Substitutions in a minibinder against a DUF2019 domain

The surface covered by the binder was a largely helical face of the DUF2019 domain-containing protein from Zopfia rhizophila CBS 207.26, where aromatic and methionine side chains lay among charged ones. The 64-residue binder had three helices and met this face mainly with the second and third. All structures and effects described here came from a structural model and remain predictions, unverified by experiment.

Target sequence: MATKYQRMHLFEQYMKNVYDFAKADLREKQRLYNMNEGLRSDYMILLRCESFDDGIMALYKQMSSSGRKDMLKYMRPSDLSLLIVSLTERHSQERVIDFAHGCLDKDDYAEFVQYIESDGLRRLALDKADDKEFILHWKP

Starting binder sequence: MTLEELVKYGYELIKEALQKGPSEDEKRVIEAFRKALEEAAKTGDKELVRETIQKFIIFRSLPN

Backbone model:
């Protein structure tokens, strides 16, 4: 685990990158986007993880119950789809889909379903949906 | 989540963090988040705001 000082420093670098990105012209935005991808990778390395999926699960395991709920509620649906795959290694698919369905609003859930790569898991997520037609015709 | 809902939540996180009596170093970190959140919100890019909030949630959830 990185020291508290190292984590604070990395976080400040992330926030500076966001600040600069928001104010930048299009050419500079591309450079800062590439830099942000590098910072994301460095964060996973600090957690000694081999992949983004493993890094997300490692962070999730370290979080308090309150932190876990916040993470899932405000997480991008594309990132959540990766976490869900990792969770199905330890929990039933049905329980994991019920959990995701309970955390996401209708639009976020529809987007989440589109990111599920496993056909079986995606069908289960679709079956859980309150409005299957909305998901089948969902557009970003 | 709408952009407005996400931004409101981000400011609530800042308020909660300041109420916990942060150290001077922690205040600097919170201020960095505040500045980033404000600028991200001005862009109208909802996913940028989500990512910013996510990073702060992860940071505050790690042990001291």
């Amino acid at each position: 685990m990185a020291t508290k000082y190292q984590r604070m420093h990395l976080f400040e670098q992330y926030m500076k990158n966001v600040y600069d990105f928001a104010k930048a012209d299009l050419r500079e935005k591309q450079r800062l986007y590439n830099m942000n991808e590098g910072l994301r990778s460095d964060y996973m390395i600090l957690l000694r993880c081999e992949s983004f999926d493993d890094g997300i699960m490692a962070l999730y395991k370290q979080m308090s119950s309150s932190g876990r709920k916040d993470m899932l509620k405000y997480m991008r649906p594309s990132d959540l789809s990766l976490l869900i795959v990792s969770l199905t290694e330890r929990h039933s698919q049905e329980r994991v889909i019920d959990f995701a369905h309970g955390c996401l609003d209708k639009d976020d859930y529809a987007e989440f379903v589109q990111y599920i790569e496993s056909d079986g898991l995606r069908r289960l997520a679709l079956d859980k949906a309150d409005d299957k037609e909305f998901i089948l015709h969902w557009k970003p | 989540m709408t952009l407005e809902e996400l931004v409101k939540y981000g400011y609530e996180l800042i308020k909660e963090a300041l109420q916990k009596g942060p150290s001077e170093d922690e205040k600097r970190v919170i201020e960095a988040f505040r500045k980033a959140l404000e600028e991200a919100a001005k862009t109208g890019d909802k996913e940028l705001v989500r990512e910013t909030i996510q990073k702060f949630i992860i940071f505050r959830s790690l042990p001291n």

Each round made one substitution in the template, meaning the best design so far, and compared the variant with it.

Round 1. Assessment of p.Glu39Ala placed its predicted binding level with the template's. In binder helix 2, Glu39 had rested against the target's Tyr19 and Lys23. Alanine kept only the Tyr19 contact, while binder Glu51 gained a hydrogen bond to target Tyr14. The reach to Lys23 seemed dispensable, and the template was unchanged.

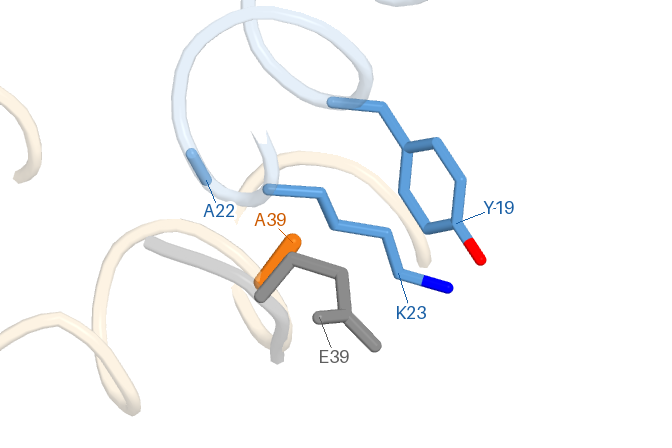
The p.Glu39Ala substitution near target Tyr19, Ala22 and Lys23, with the old side chain in gray, the new one in orange and target residues in blue. Only one of the repeated predictions is pictured each time, with dashes for its possible hydrogen bonds; the text goes by what most predictions agree on, which may be fewer bonds.

Round 2. When p.Val29Thr was applied, predicted binding fell sharply. Val29, in helix 2, had nestled against Met8, Phe11 and Glu12 of the target, but the variant could not be placed reliably. Threonine resembles valine with a hydroxyl in place of a methyl, so the likely cost was a polar group in a mostly greasy patch. It was discarded.

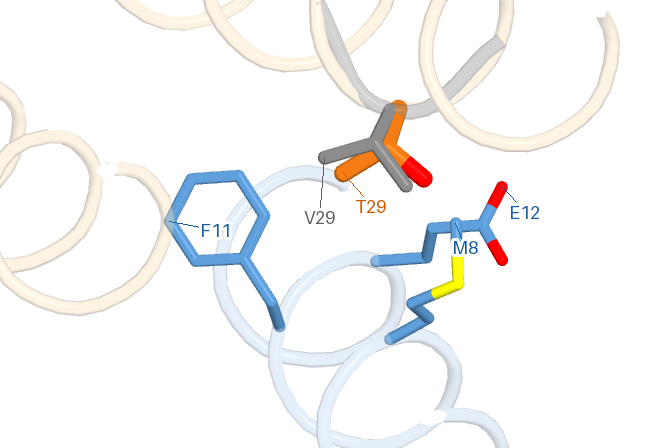
The p.Val29Thr variant overlaid on the template's pose, with target Met8, Phe11 and Glu12.

Round 3. The p.Glu26Asp variant showed greatly reduced binding in the model. Glu26, early in helix 2, had formed a salt bridge with target Lys4, and with aspartate no dependable binding arrangement emerged. The charge was the same but the side chain was one carbon shorter, suggesting that reach mattered. Glutamate stayed.

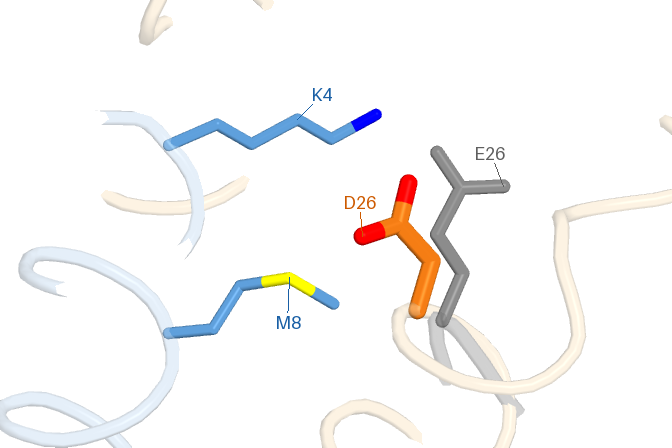
The p.Glu26Asp variant overlaid on the template's pose, with target Lys4 and Met8.

Round 4. Modelling of p.Glu26Lys put it far below the template. The binder's position on the target again became uncertain. Lysine had ample length but would have presented a positive charge to target Lys4, where glutamate had made a salt bridge. This site appeared to need both length and negative charge, so Glu26 was kept.

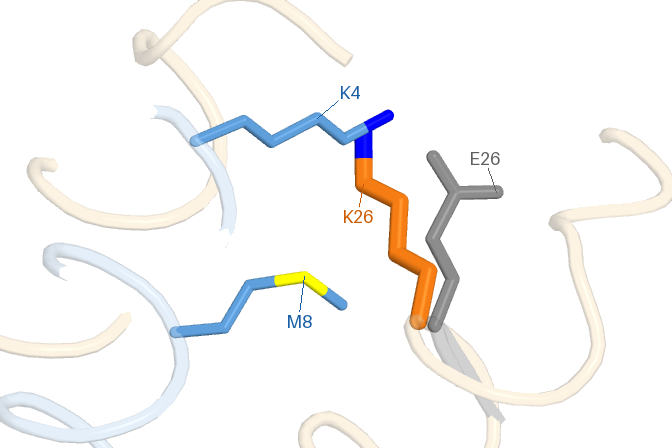
The p.Glu26Lys variant overlaid on the template's pose, with target Lys4 and Met8.

Round 5. With p.Glu51Ser in the binder, expected binding stayed about flat. Glu51, in helix 3, had only grazed the target's Asn36 and Arg76, and serine made no lasting contact. There was apparently little to lose here, and the template stood.

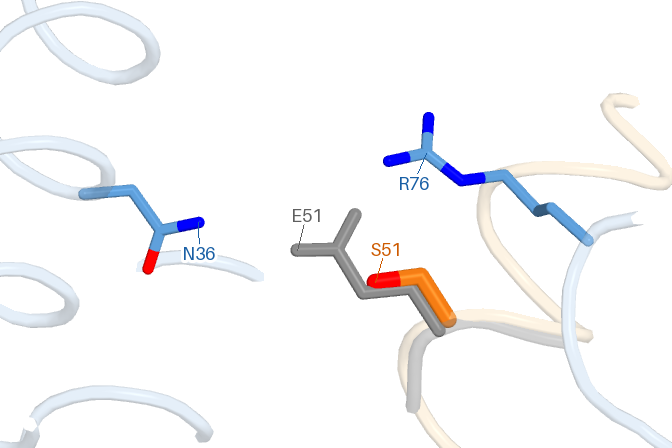
The p.Glu51Ser substitution with target Asn36 and Arg76.

Round 6. The p.Leu48Met variant showed reduced predicted binding. Leu48, in helix 3, had lain against target Val18 and Phe21, whereas the methionine variant had no trustworthy placement. Both residues are hydrophobic, so leucine's compact, branched shape may have fitted better than a longer, more flexible chain. Leucine was retained.

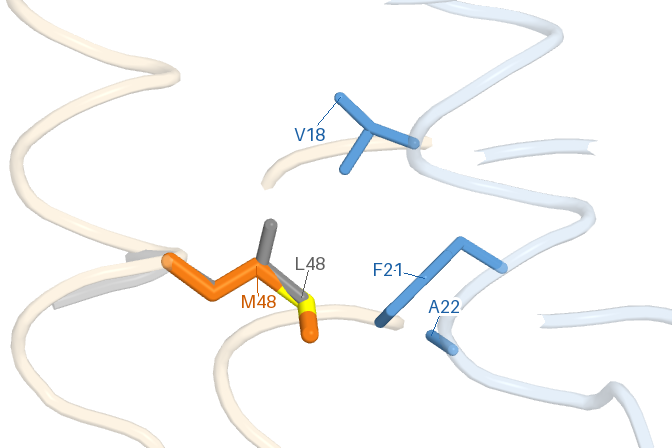
The p.Leu48Met substitution with target Val18, Phe21 and Ala22.

Round 7. Evaluation of p.Lys55Met placed it above the template in predicted binding. Lys55, in helix 3, had touched the target's Phe11 and Tyr14 while holding its positive charge near that of Arg40. Methionine kept those aromatic contacts and added target Met15 and Tyr43. Elsewhere, binder Tyr9, Glu26 and Glu51 gained packing contacts, and Ala32 lost its contact with target Met15. A long, uncharged side chain probably filled this hydrophobic site better while avoiding the repulsion. The variant became the template.

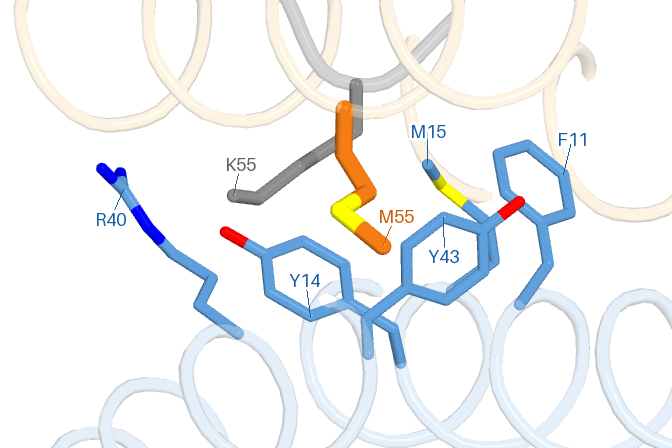
The p.Lys55Met substitution with target Phe11, Tyr14, Met15, Arg40 and Tyr43.

Round 8. When p.Asp25Ala was introduced, computed binding hardly moved. Asp25, in helix 2, had leaned on target Met8, and alanine did the same, suggesting that the carboxylate added little. Some distant contacts shifted, including the loss of a hydrogen bond from binder Gln54 to target Asp79. The substitution was not carried forward.

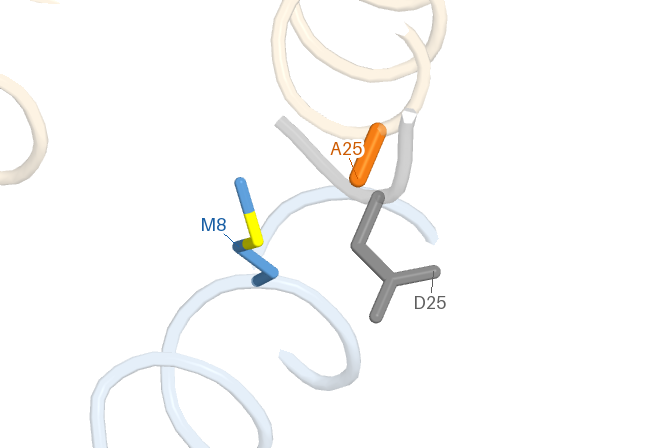
The p.Asp25Ala substitution with target Met8.

Round 9. The p.Glu51Lys variant showed essentially unchanged binding in the model. In the current template, Glu51 packed against target Arg76 and formed a salt bridge with it. Lysine still touched Arg76, now as a like charge, but found a salt bridge with target Glu37. With both charges on offer nearby, the gain and loss may have cancelled. The template was kept.

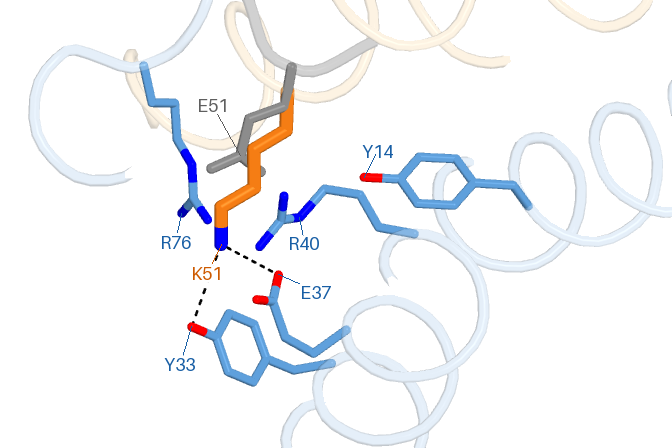
The p.Glu51Lys substitution with target Tyr14, Tyr33, Glu37, Arg40 and Arg76.

Round 10. Assessment of p.Val29Pro put its predicted binding about level with the template's. Proline kept valine's contacts with target Met8 and Phe11 but lost Glu12. Nearby, binder Ala32 regained target Met15, and binder Asp25 left Met8. Proline often disturbs helices, but it is better tolerated near their start, and unlike threonine its side chain is nonpolar. That supported the idea that this patch needed a small hydrophobic group. Val29 remained.

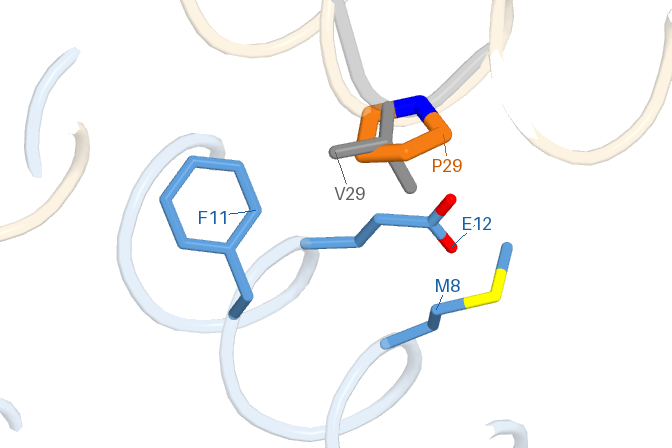
The p.Val29Pro substitution with target Met8, Phe11 and Glu12.

Round 11. With p.Phe59Tyr applied, expected binding held roughly steady. Phe59, late in helix 3, had packed against the target's Arg7, Met8 and Phe11. Tyrosine kept Met8 and Phe11 but lost Arg7, and binder Tyr9 let go of target Asp70. The ring seemed to be the useful part, with the hydroxyl bringing no evident benefit. The template did not change.

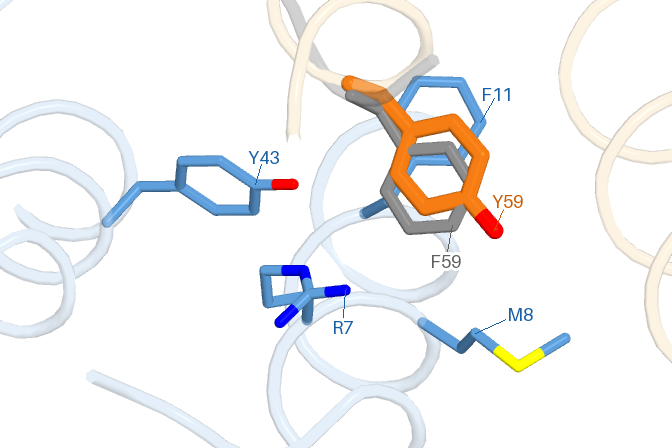
The p.Phe59Tyr substitution with target Arg7, Met8, Phe11 and Tyr43.

Round 12. The p.Glu51Asp variant showed much the same predicted binding as the template. Aspartate preserved the salt bridge to target Arg76, but no longer packed against it and sat near the like charge of target Glu37. Serine, lysine and aspartate had now all been tolerated, so position 51 seemed to contribute little overall. Glutamate was left in place.

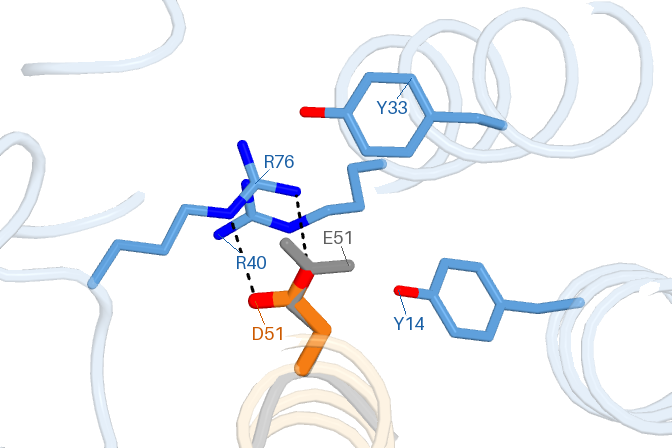
The p.Glu51Asp substitution with target Tyr14, Tyr33, Arg40 and Arg76.

Round 13. Modelling of p.Leu62Thr placed it above the template. Leu62, in the binder's C-terminal loop, had touched target Arg7, Tyr43, Leu47 and Leu59. Threonine packed less widely, keeping Arg7, but formed a hydrogen bond with Tyr43. Binder Phe59 also came to rest on Tyr43, while binder Tyr9 lost its hydrogen bond to target Asp70. The smaller, polar residue plausibly helped by pairing with the tyrosine and letting its neighbor settle closer. This variant became the template.

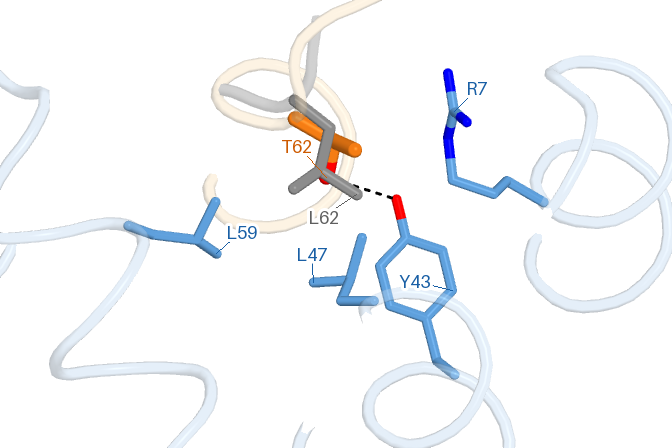
The p.Leu62Thr substitution with target Arg7, Tyr43, Leu47 and Leu59.

Round 14. When p.Tyr9Arg was applied, predicted binding rose sharply. Tyr9, in helix 1, had by now retained only its packing against target Tyr74. Arginine kept that and added a salt bridge to target Asp70. Binder Ile53 and Ile57 also closed onto Tyr74, although Ile58 lost contact with target Leu59. Arginine probably suited the site because its long stem could lie against the ring while its charged tip reached the acid. The substitution was taken into the template.

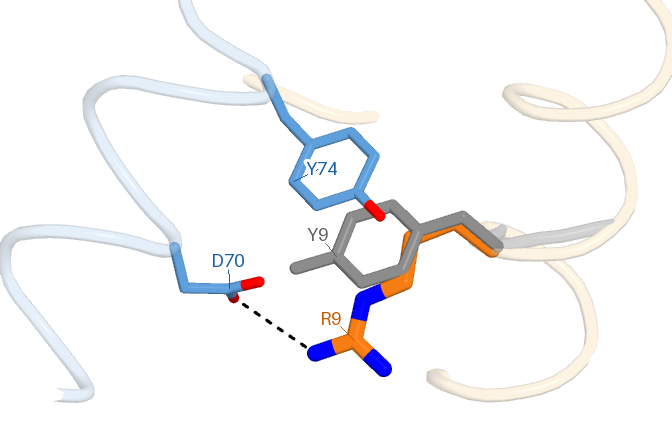
The p.Tyr9Arg substitution with target Asp70 and Tyr74.

Round 15. The p.Met55Val variant showed much weaker predicted binding. Valine still touched the target's Phe11, Tyr14 and Met15 but fell short of Tyr43. Binder Gln54 lost target Met75 and binder Thr62 lost target Leu47, while Ile58 regained Leu59. Removing lysine's charge was evidently not the whole story at this position. Methionine's reach probably mattered too, and valine is also less comfortable in a helix. Met55 stayed.

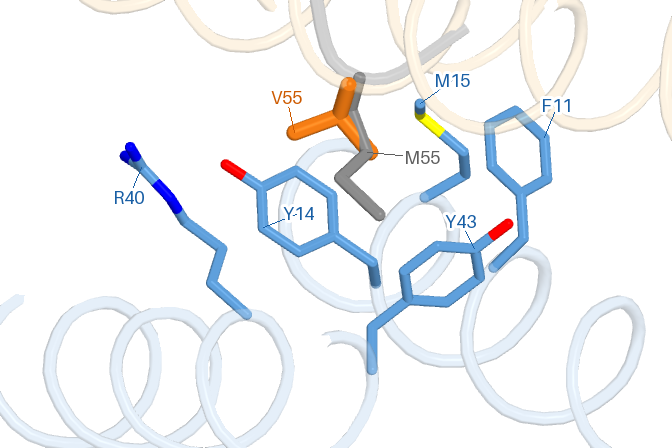
The p.Met55Val substitution with target Phe11, Tyr14, Met15, Arg40 and Tyr43.

Round 16. Evaluation of p.Glu47Trp put its expected binding far below the template's. Glu47, in helix 3, had sat near the like charge of target Glu111. Tryptophan removed that pairing but merely brushed target Arg76. Binder Gln54 lost its hydrogen bond to target Asp79, while new contacts formed from binder Arg50 and Gln54 to target Tyr74 and from binder Glu51 to target Arg40. These shifts did not clearly explain so large a drop. The substitution was discarded.

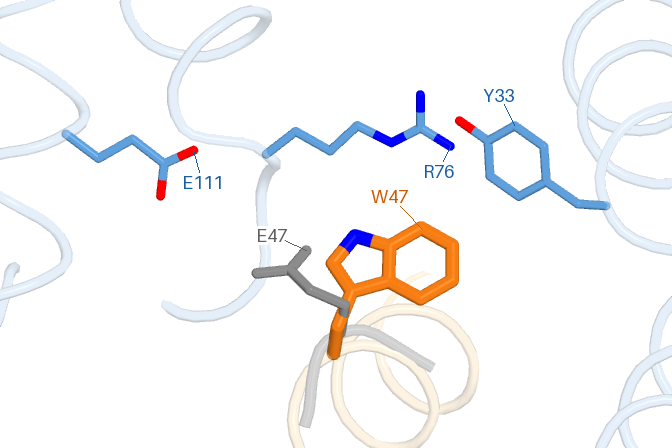
The p.Glu47Trp substitution with target Tyr33, Arg76 and Glu111.

The best design overall was the template from round 14, carrying p.Tyr9Arg, p.Lys55Met and p.Leu62Thr. It was predicted to bind far better than the starting design, and its interface was modelled with confidence.

Final binder sequence: MTLEELVKRGYELIKEALQKGPSEDEKRVIEAFRKALEEAAKTGDKELVRETIQMFIIFRSTPN

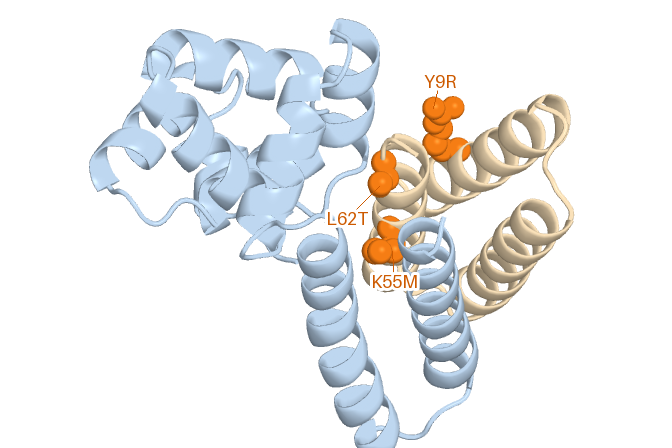
The whole final complex, with the target in pale blue, the binder in pale orange and the side chains that differ from the start as orange spheres.

For this target, the predictions favored well-fitted hydrophobic side chains over the patch formed by its Met8, Phe11, Tyr14, Met15, Val18, Phe21 and Tyr43. On the binder, that meant a small nonpolar residue at 29, leucine at 48 and a long uncharged residue at 55, with either phenylalanine or tyrosine serving at 59. Binder Phe33, Phe56, Ile57 and Ile58 added further packing but were never varied.

Around this core, the predictions favored specific polar partners: Glu26 for target Lys4, Arg9 for target Asp70 and Tyr74, and Thr62 for target Tyr43. Binder positions 25, 39 and 51 tolerated every change tried. The choices to avoid, by the model's account, were threonine at 29, a shorter or positive side chain at 26, methionine at 48, lysine or valine at 55, and bulky tryptophan at 47.